Biochemist: The target is a bacterial DinB family protein: MTASKAELLDKLRTSGDQIVTKLRALAPGSFEQGRYESGWNGRQILAHIASIEWSYPRLIDVAREAQSRKPAEAPKEASTEPASRPARGGIDDYNARQVEKRAHMSVSELIDEFAKNRATTIAAFEQADESLFTQPIRSAGGITGPLADVVSTIAVAHVDQHARDIAGA

The starting minibinder is: GVEELDVAFDDEDGRRQEAVVDASPESADGRSPDGVLFAPVPVRIASGRIYRVFIFFKDDDFFVLSQDLNQ

The two are predicted to dock like this:
Amino acid sequence: MTASKAELLDKLRTSGDQIVTKLRALAPGSFEQGRYESGWNGRQILAHIASIEWSYPRLIDVAREAQSRKPAEAPKEASTEPASRPARGGIDDYNARQVEKRAHMSVSELIDEFAKNRATTIAAFEQADESLFTQPIRSAGGITGPLADVVSTIAVAHVDQHARDIAGA
Amino acid sequence: GVEELDVAFDDEDGRRQEAVVDASPESADGRSPDGVLFAPVPVRIASGRIYRVFIFFKDDDFFVLSQDLNQ
């Protein structure tokens, strides 16, 4: 059963509130300890979830485009040889750049960024038409399915796991 | 102006695909308050599969989403 708009919004709100409460209660040392999930320490995991949260509303744009039924265009051909210039893309490289960009921010600033971006995510999904929530889409990490299910996986389940990793659980 | 961008994305098998795409910067009032560039570009990979590639700009970086048009 595909999650409804209301079910997704409840998950986003509940998860967001619990994460912020939990992270603010952690001892400062929790953010300096190495975690081996991605090679990051707890602070770097926090920087990742704070930054990637910006991306979840972009999936609404993708779902709307899919429903627009635009005419087919002639495709570009993927390169068969290494580019002469470094190509950008791939979710792992993007995540690494966003974490490094935040190396100067305090834990408190990163928690605030996560909270602000989660509020923006919630507002965006509140405003999105119900019809979009069943639209098949593909996330940056290759997760496919109805919009509501993909976001429940990447913005709720995966983010909850990152918060547990910061806490050492 | 159109700008050539070298982009990468993962296909359904997890293999890195690269393409040169022509991106036209939208005005500050693009699809997103964060200055999204756009325009989904269809890219064919060697297997014949076609992906619609979305490019979103933020802070001198860009975030790429790809959708498999053959499913």

Structural biologist: All structures and binding outcomes here are computed predictions, and none has been measured.

Biochemist: Binder D6, on strand 1, touches target A87, salt-bridges R85 and pairs backbones with R88. Does D6S damage the interface?

Structural biologist: Yes, predicted binding suffers badly, and no reliable pose emerges. Losing the charge facing target R85 may be why.

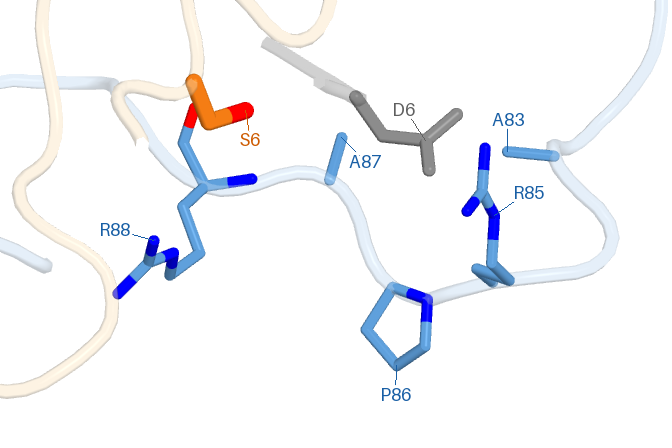
D6S overlaid on the earlier pose, with the old side chain gray, the new orange, and target residues including R85, A87 and R88 blue. In every panel, a dashed line is a polar contact in that particular model; the text counts only contacts that most of the models share.

Biochemist: Binder F56, on strand 5, rests against the target's helical R58 and D61. How does F56H look?

Structural biologist: Poor; modelled binding deteriorates sharply, leaving the placement uncertain. Histidine may be too polar to replace that phenyl ring.

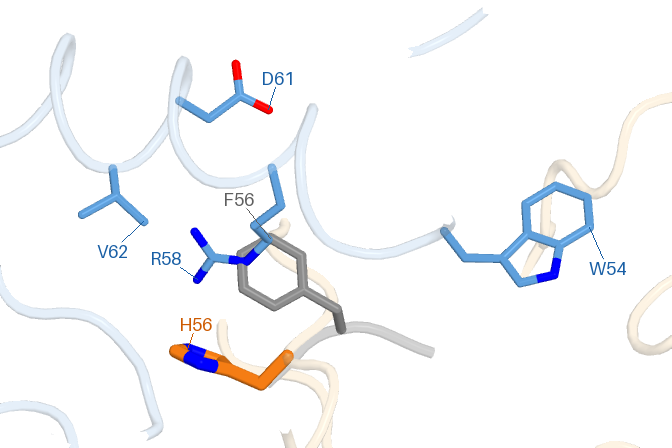
F56H beside target W54, R58, D61 and V62.

Biochemist: Binder D10, on strand 1, hydrogen-bonds through its backbone to target R138. Is D10E a weaker or stronger partner?

Structural biologist: Much weaker in prediction, with no dependable pose. The charge is unchanged, and a backbone contact doesn't explain why extra length matters.

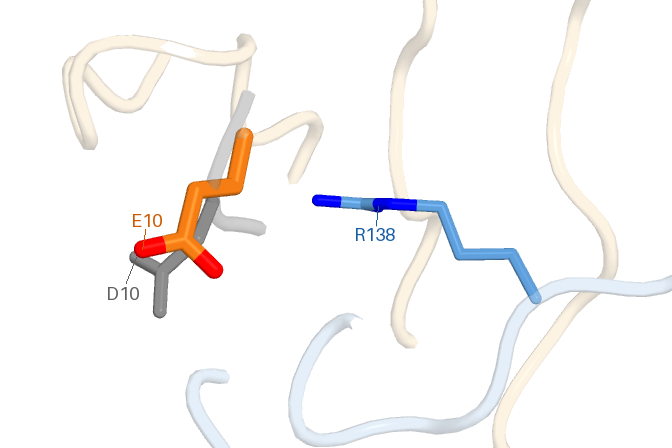
D10E overlaid near target R138.

Biochemist: Binder R44 grips the target loop around E77, F54 and F56 cover the target's R58 to E65 stretch, and F63 nestles among target W54, S55, I91, Y94 and A140. Would dropping R44K/F54L/F56E/F63S mean missing a better binder?

Structural biologist: No, predicted binding declines steeply, without a settled pose. Removing three aromatic rings probably strips away packing, though no single change can be blamed.

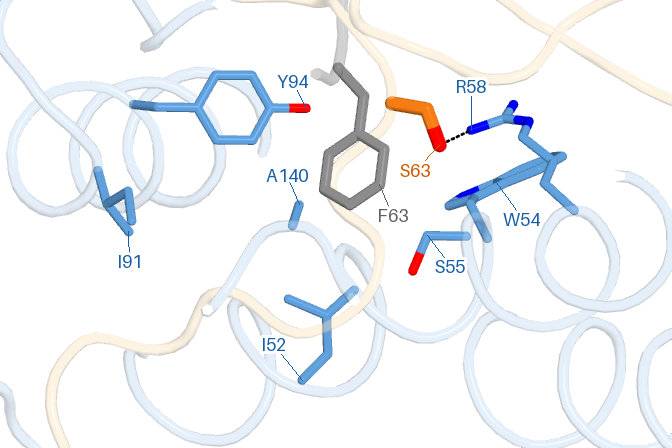
F63S among target W54, S55, I91, Y94 and A140.

Biochemist: Binder D6, P42, K58 and S66 meet target R85, P75, W54 and R138, respectively. Does D6Y/P42D/K58E/S66T reduce affinity?

Structural biologist: Yes, computed affinity falls greatly, and the new contacts are uncertain. Losing the binder's D6 is a plausible cause, but this trial doesn't isolate it.

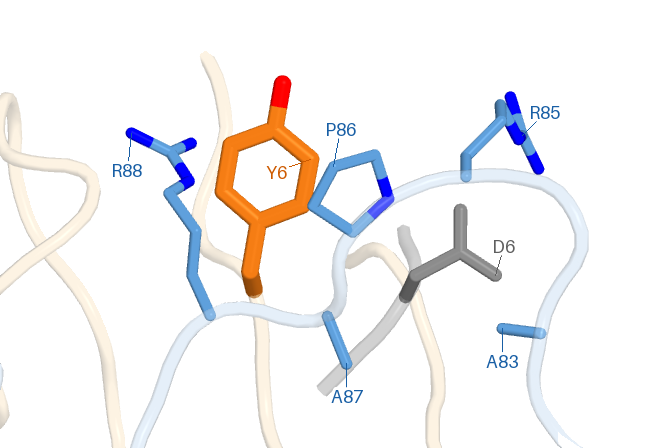
D6Y overlaid near target R85, A87 and R88.

Biochemist: Binder loop residue D34 leans on target W54. Does D34R harm the interface?

Structural biologist: No, binding is predicted to hold. The arginine finds no lasting partner, suggesting the old contact is dispensable. The starting design remains the running best.

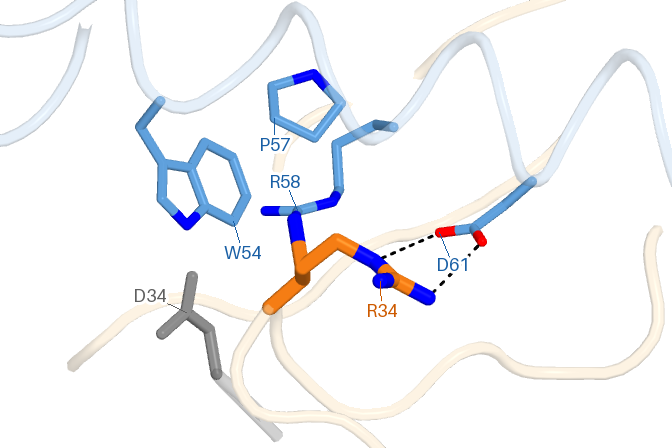
D34R with target W54, R58 and D61.

Biochemist: How does D6F look, replacing the aspartate paired with target R85?

Structural biologist: Poor; predicted binding drops heavily, with no trustworthy pose. A bulky ring apparently cannot substitute for the small acid.

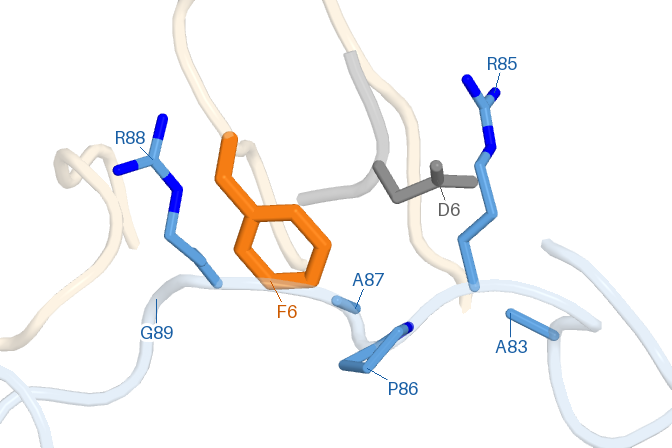
D6F overlaid near target R85, A87 and R88.

Biochemist: Is F56N, replacing the ring against target R58 and D61, weaker or stronger?

Structural biologist: Far weaker as modelled, and its placement is unresolved. Like histidine, asparagine probably offers too little nonpolar surface.

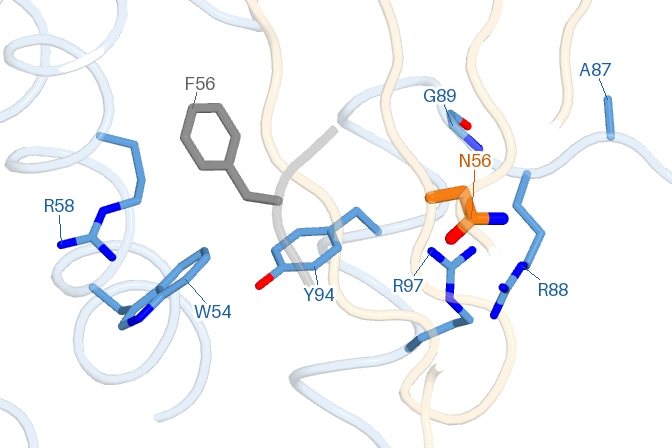
F56N overlaid with target W54, R58 and Y94.

Biochemist: Binder F63, on strand 6, sits by target W54 and Y94. Would skipping F63M mean missing an improvement?

Structural biologist: No, it is expected to bind about the same, so phenylalanine stays. Methionine keeps target W54, S55 and Y94 but loses I91 and A140. A flexible hydrophobic side chain seems adequate.

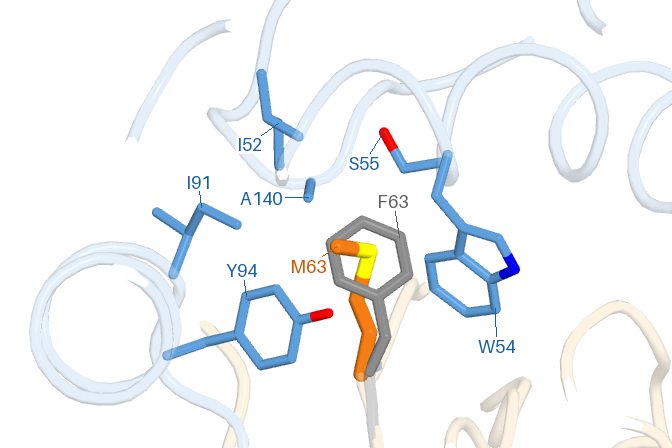
F63M among target W54, S55, I91, Y94 and A140.

Biochemist: Binder S66, on strand 6, hydrogen-bonds to target R138. Does S66T reduce affinity?

Structural biologist: No, predicted affinity increases, making this the running best. Threonine keeps the bond, and its branched side chain may steady the strand. Binder E4 gains a backbone hydrogen bond to target R85, while binder Q67 trades contacts with target V62, I137 and the R138 backbone for A66.

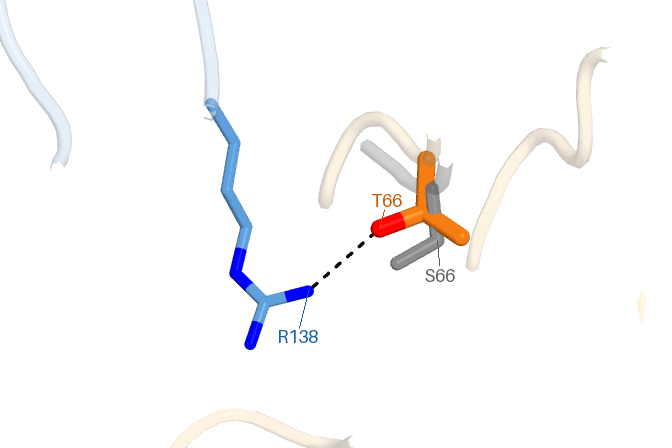
S66T beside target R138.

Biochemist: With S66T carried forward, binder D6 still pairs with target R85. Does D6Y alone damage the interface?

Structural biologist: Yes, modelled binding suffers severely, and no clear pose forms. Tyrosine adds bulk and removes charge, which could also account for the earlier combination containing it.

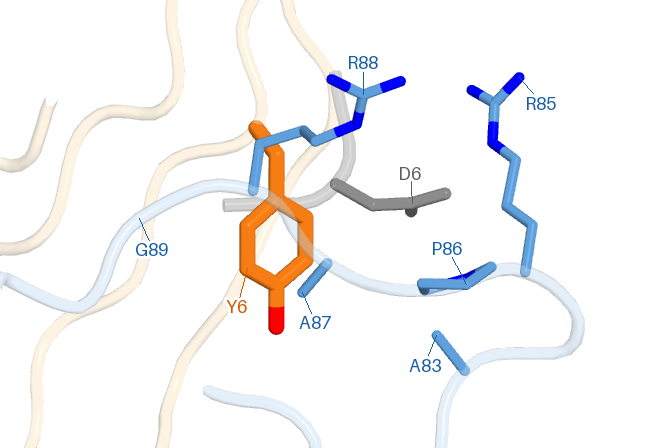
D6Y overlaid near target R85, A87, R88 and G89.

Biochemist: Binder R44 salt-bridges target E77, F54 and F56 lie on the target's helical surface, and T66 bonds to target R138. How does R44Q/F54M/F56H/T66D look?

Structural biologist: Poor; computed binding deteriorates greatly, with contacts left unresolved. F56H is already harmful alone, and losing the salt bridge may add to that.

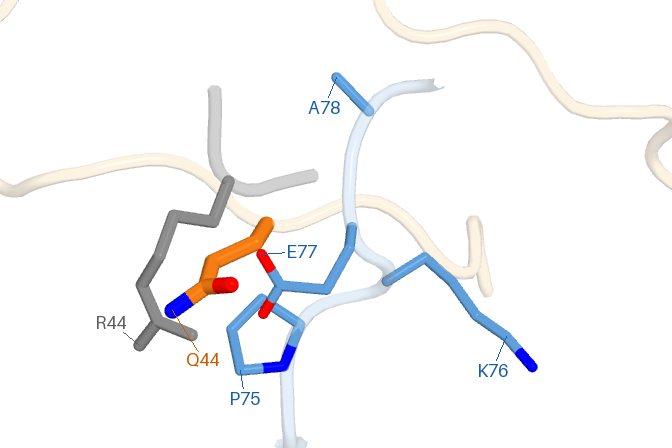
R44Q overlaid near target P75, K76, E77 and A78.

Biochemist: Binder V7, on strand 1, only grazes target A87 and R88. Is V7I weaker or stronger?

Structural biologist: Neither, by prediction, so valine stays. Isoleucine brushes the same residues, and its similar branched shape probably suits the strand equally.

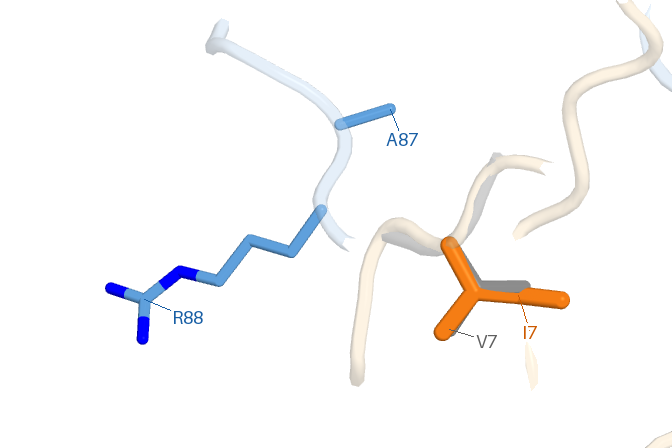
V7I beside target A87 and R88.

Biochemist: Binder F63 now contacts target W54, S55, Y94 and A140. Would leaving out F63K cost me a better binder?

Structural biologist: No, predicted binding declines drastically, without a credible pose. Since methionine is tolerated, the likely problem is putting a charge in this largely nonpolar site.

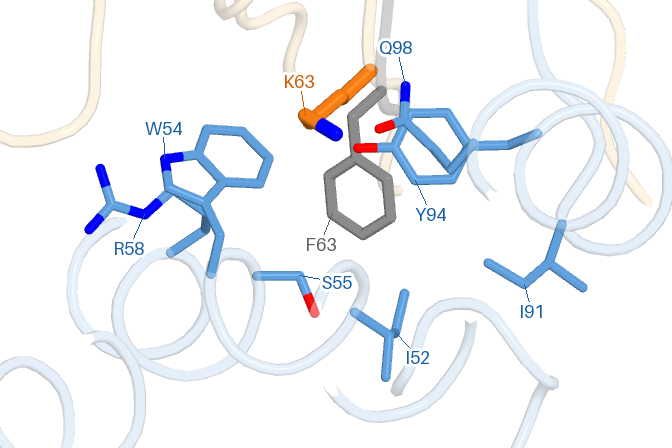
F63K overlaid among target W54, S55, I91 and Y94.

Biochemist: Does D6H, replacing the salt-bridge partner of target R85, lower affinity?

Structural biologist: Yes, expected affinity plunges, and the pose is uncertain. Like serine, phenylalanine and tyrosine, histidine lacks the negative charge this position seems to need.

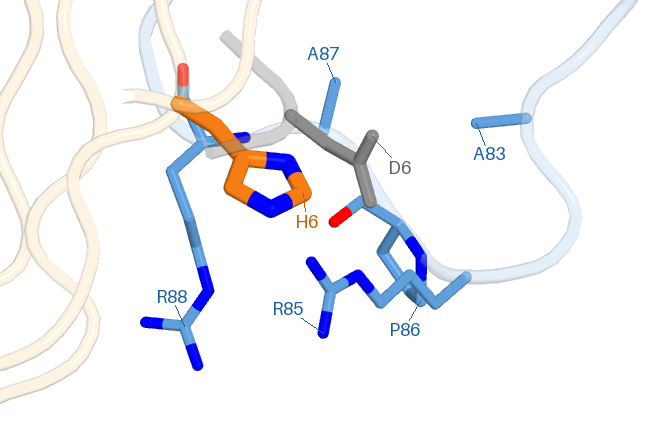
D6H overlaid near target R85, A87 and R88.

Biochemist: Binder V7 skims target A87, while binder R52 and K58 touch target E65 and W54. The binder's D61 engages target Y94, R97, Q98 and K101. Does V7E/R52I/K58M/D61V hurt the interface?

Structural biologist: Yes, predicted binding suffers greatly, with no reliable placement. Losing salt bridges to target R97 and K101 may matter, but the changes aren't separated.

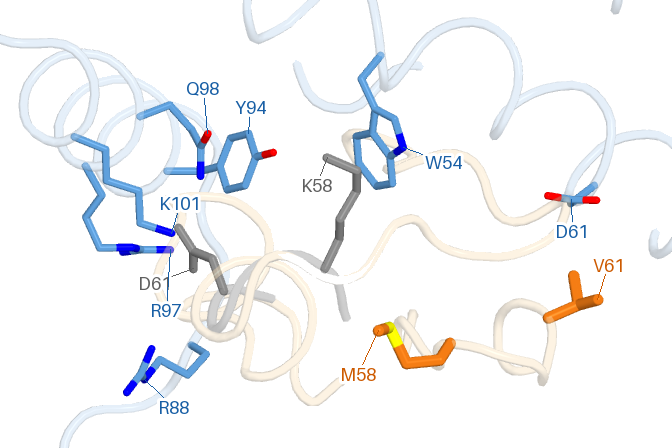
D61V and K58M overlaid near target W54, Y94, R97 and K101.

Biochemist: How does V7K look, at that light contact with target A87 and R88?

Structural biologist: Poor; modelled binding deteriorates. Lysine just brushes target A87. Binder A8 loses its backbone pairing with target R88 and its contact with G89, and binder D11 loses its bond to target R138. Positive charge may unsettle the target's arginine-bearing loop.

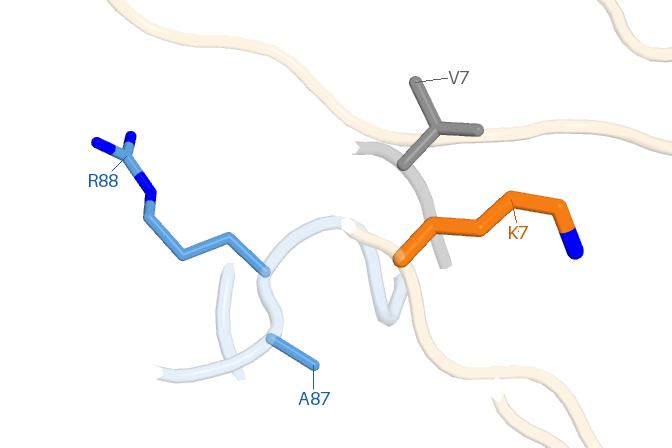
V7K beside target A87 and R88.

Biochemist: On strand 4, binder V41 grazes target K76 and V43 touches target A78. Binder F54 covers target V62 and E65, and T66 bonds to target R138. Is V41Q/V43D/F54A/T66W weaker or stronger?

Structural biologist: Much weaker, the prediction says. Binder Q41 and A54 make no lasting contact, D43 hardly reaches target K76, and W66 lies against target R138. Lost hydrophobic packing is a plausible shared cause.

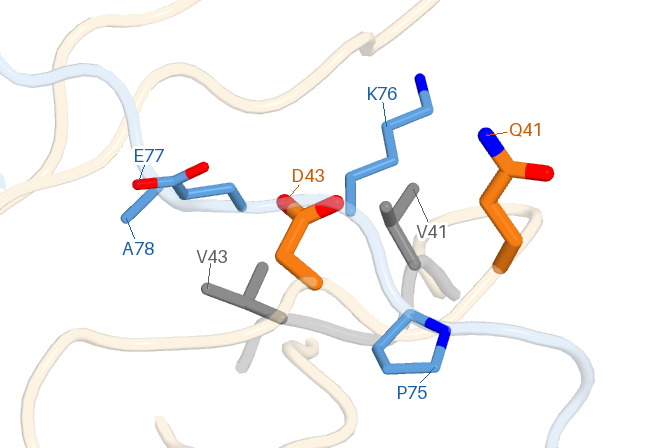
V43D and V41Q near target P75, K76, E77 and A78.

Biochemist: Binder V41 skims target K76, and P42 touches target E73 and P75 while pairing backbones with K76. Binder K58 and T66 meet target W54 and R138. Would dropping V41L/P42T/K58E/T66V mean missing a better binder?

Structural biologist: Yes, keep it; predicted binding improves, and it becomes the running best. Binder L41 still skims target K76, and T42 retains target P75 and the backbone pairing. Binder E58 keeps target W54 and adds a hydrogen bond to Y94, while binder V66 rests against target R138 without the former bond. The new bond and strand-friendly threonine and valine may help, but none earns separate credit.

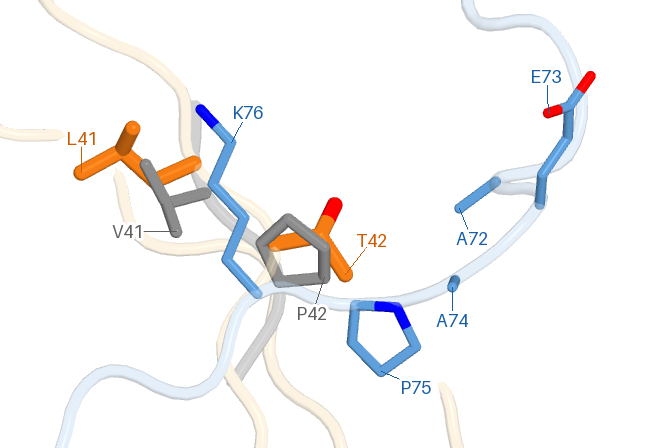
P42T and V41L near target E73, P75 and K76.

Biochemist: Which design is best overall?

Structural biologist: The one carrying V41L/P42T/K58E/S66V relative to the start, with far better predicted binding: GVEELDVAFDDEDGRRQEAVVDASPESADGRSPDGVLFAPLTVRIASGRIYRVFIFFEDDDFFVLVQDLNQ

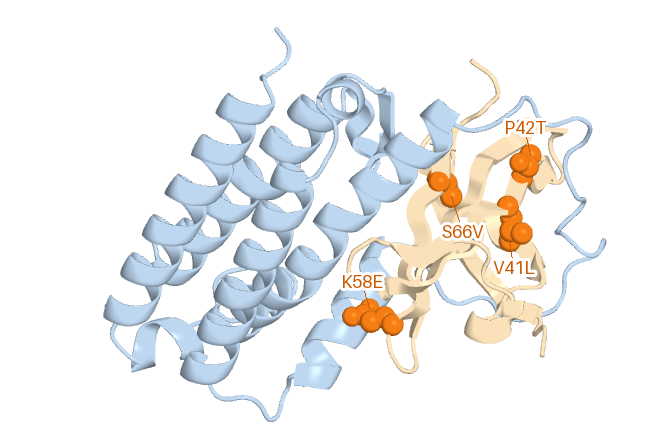
The final complex, with the target pale blue, the binder pale orange and changed side chains as orange spheres.

Biochemist: What does this target want from a binder?

Structural biologist: The predictions favor strands that pair backbones with the target's loops, through binder positions 6 and 8 at target R88 and position 42 at target K76. They favor aspartate at binder 6, although its salt bridge is absent from the final model, so charge may not be the whole explanation. At binder 10, aspartate is preferred to glutamate.

Against the target's helices, they favor hydrophobic side chains: phenylalanine at binder 56, and phenylalanine or methionine at 63, with F54 and L65 packing alongside. Binder R44, R52 and D61 supply surrounding salt bridges, though none is changed alone. Threonine or valine suits binder 66 beside target R138, with valine, like glutamate at binder 58, supported only in combination.

Binder 34 tolerates arginine, and 7 tolerates isoleucine. The predictions argue against replacing the binder's D6, putting polar residues at 56, or placing lysine at 7 or 63.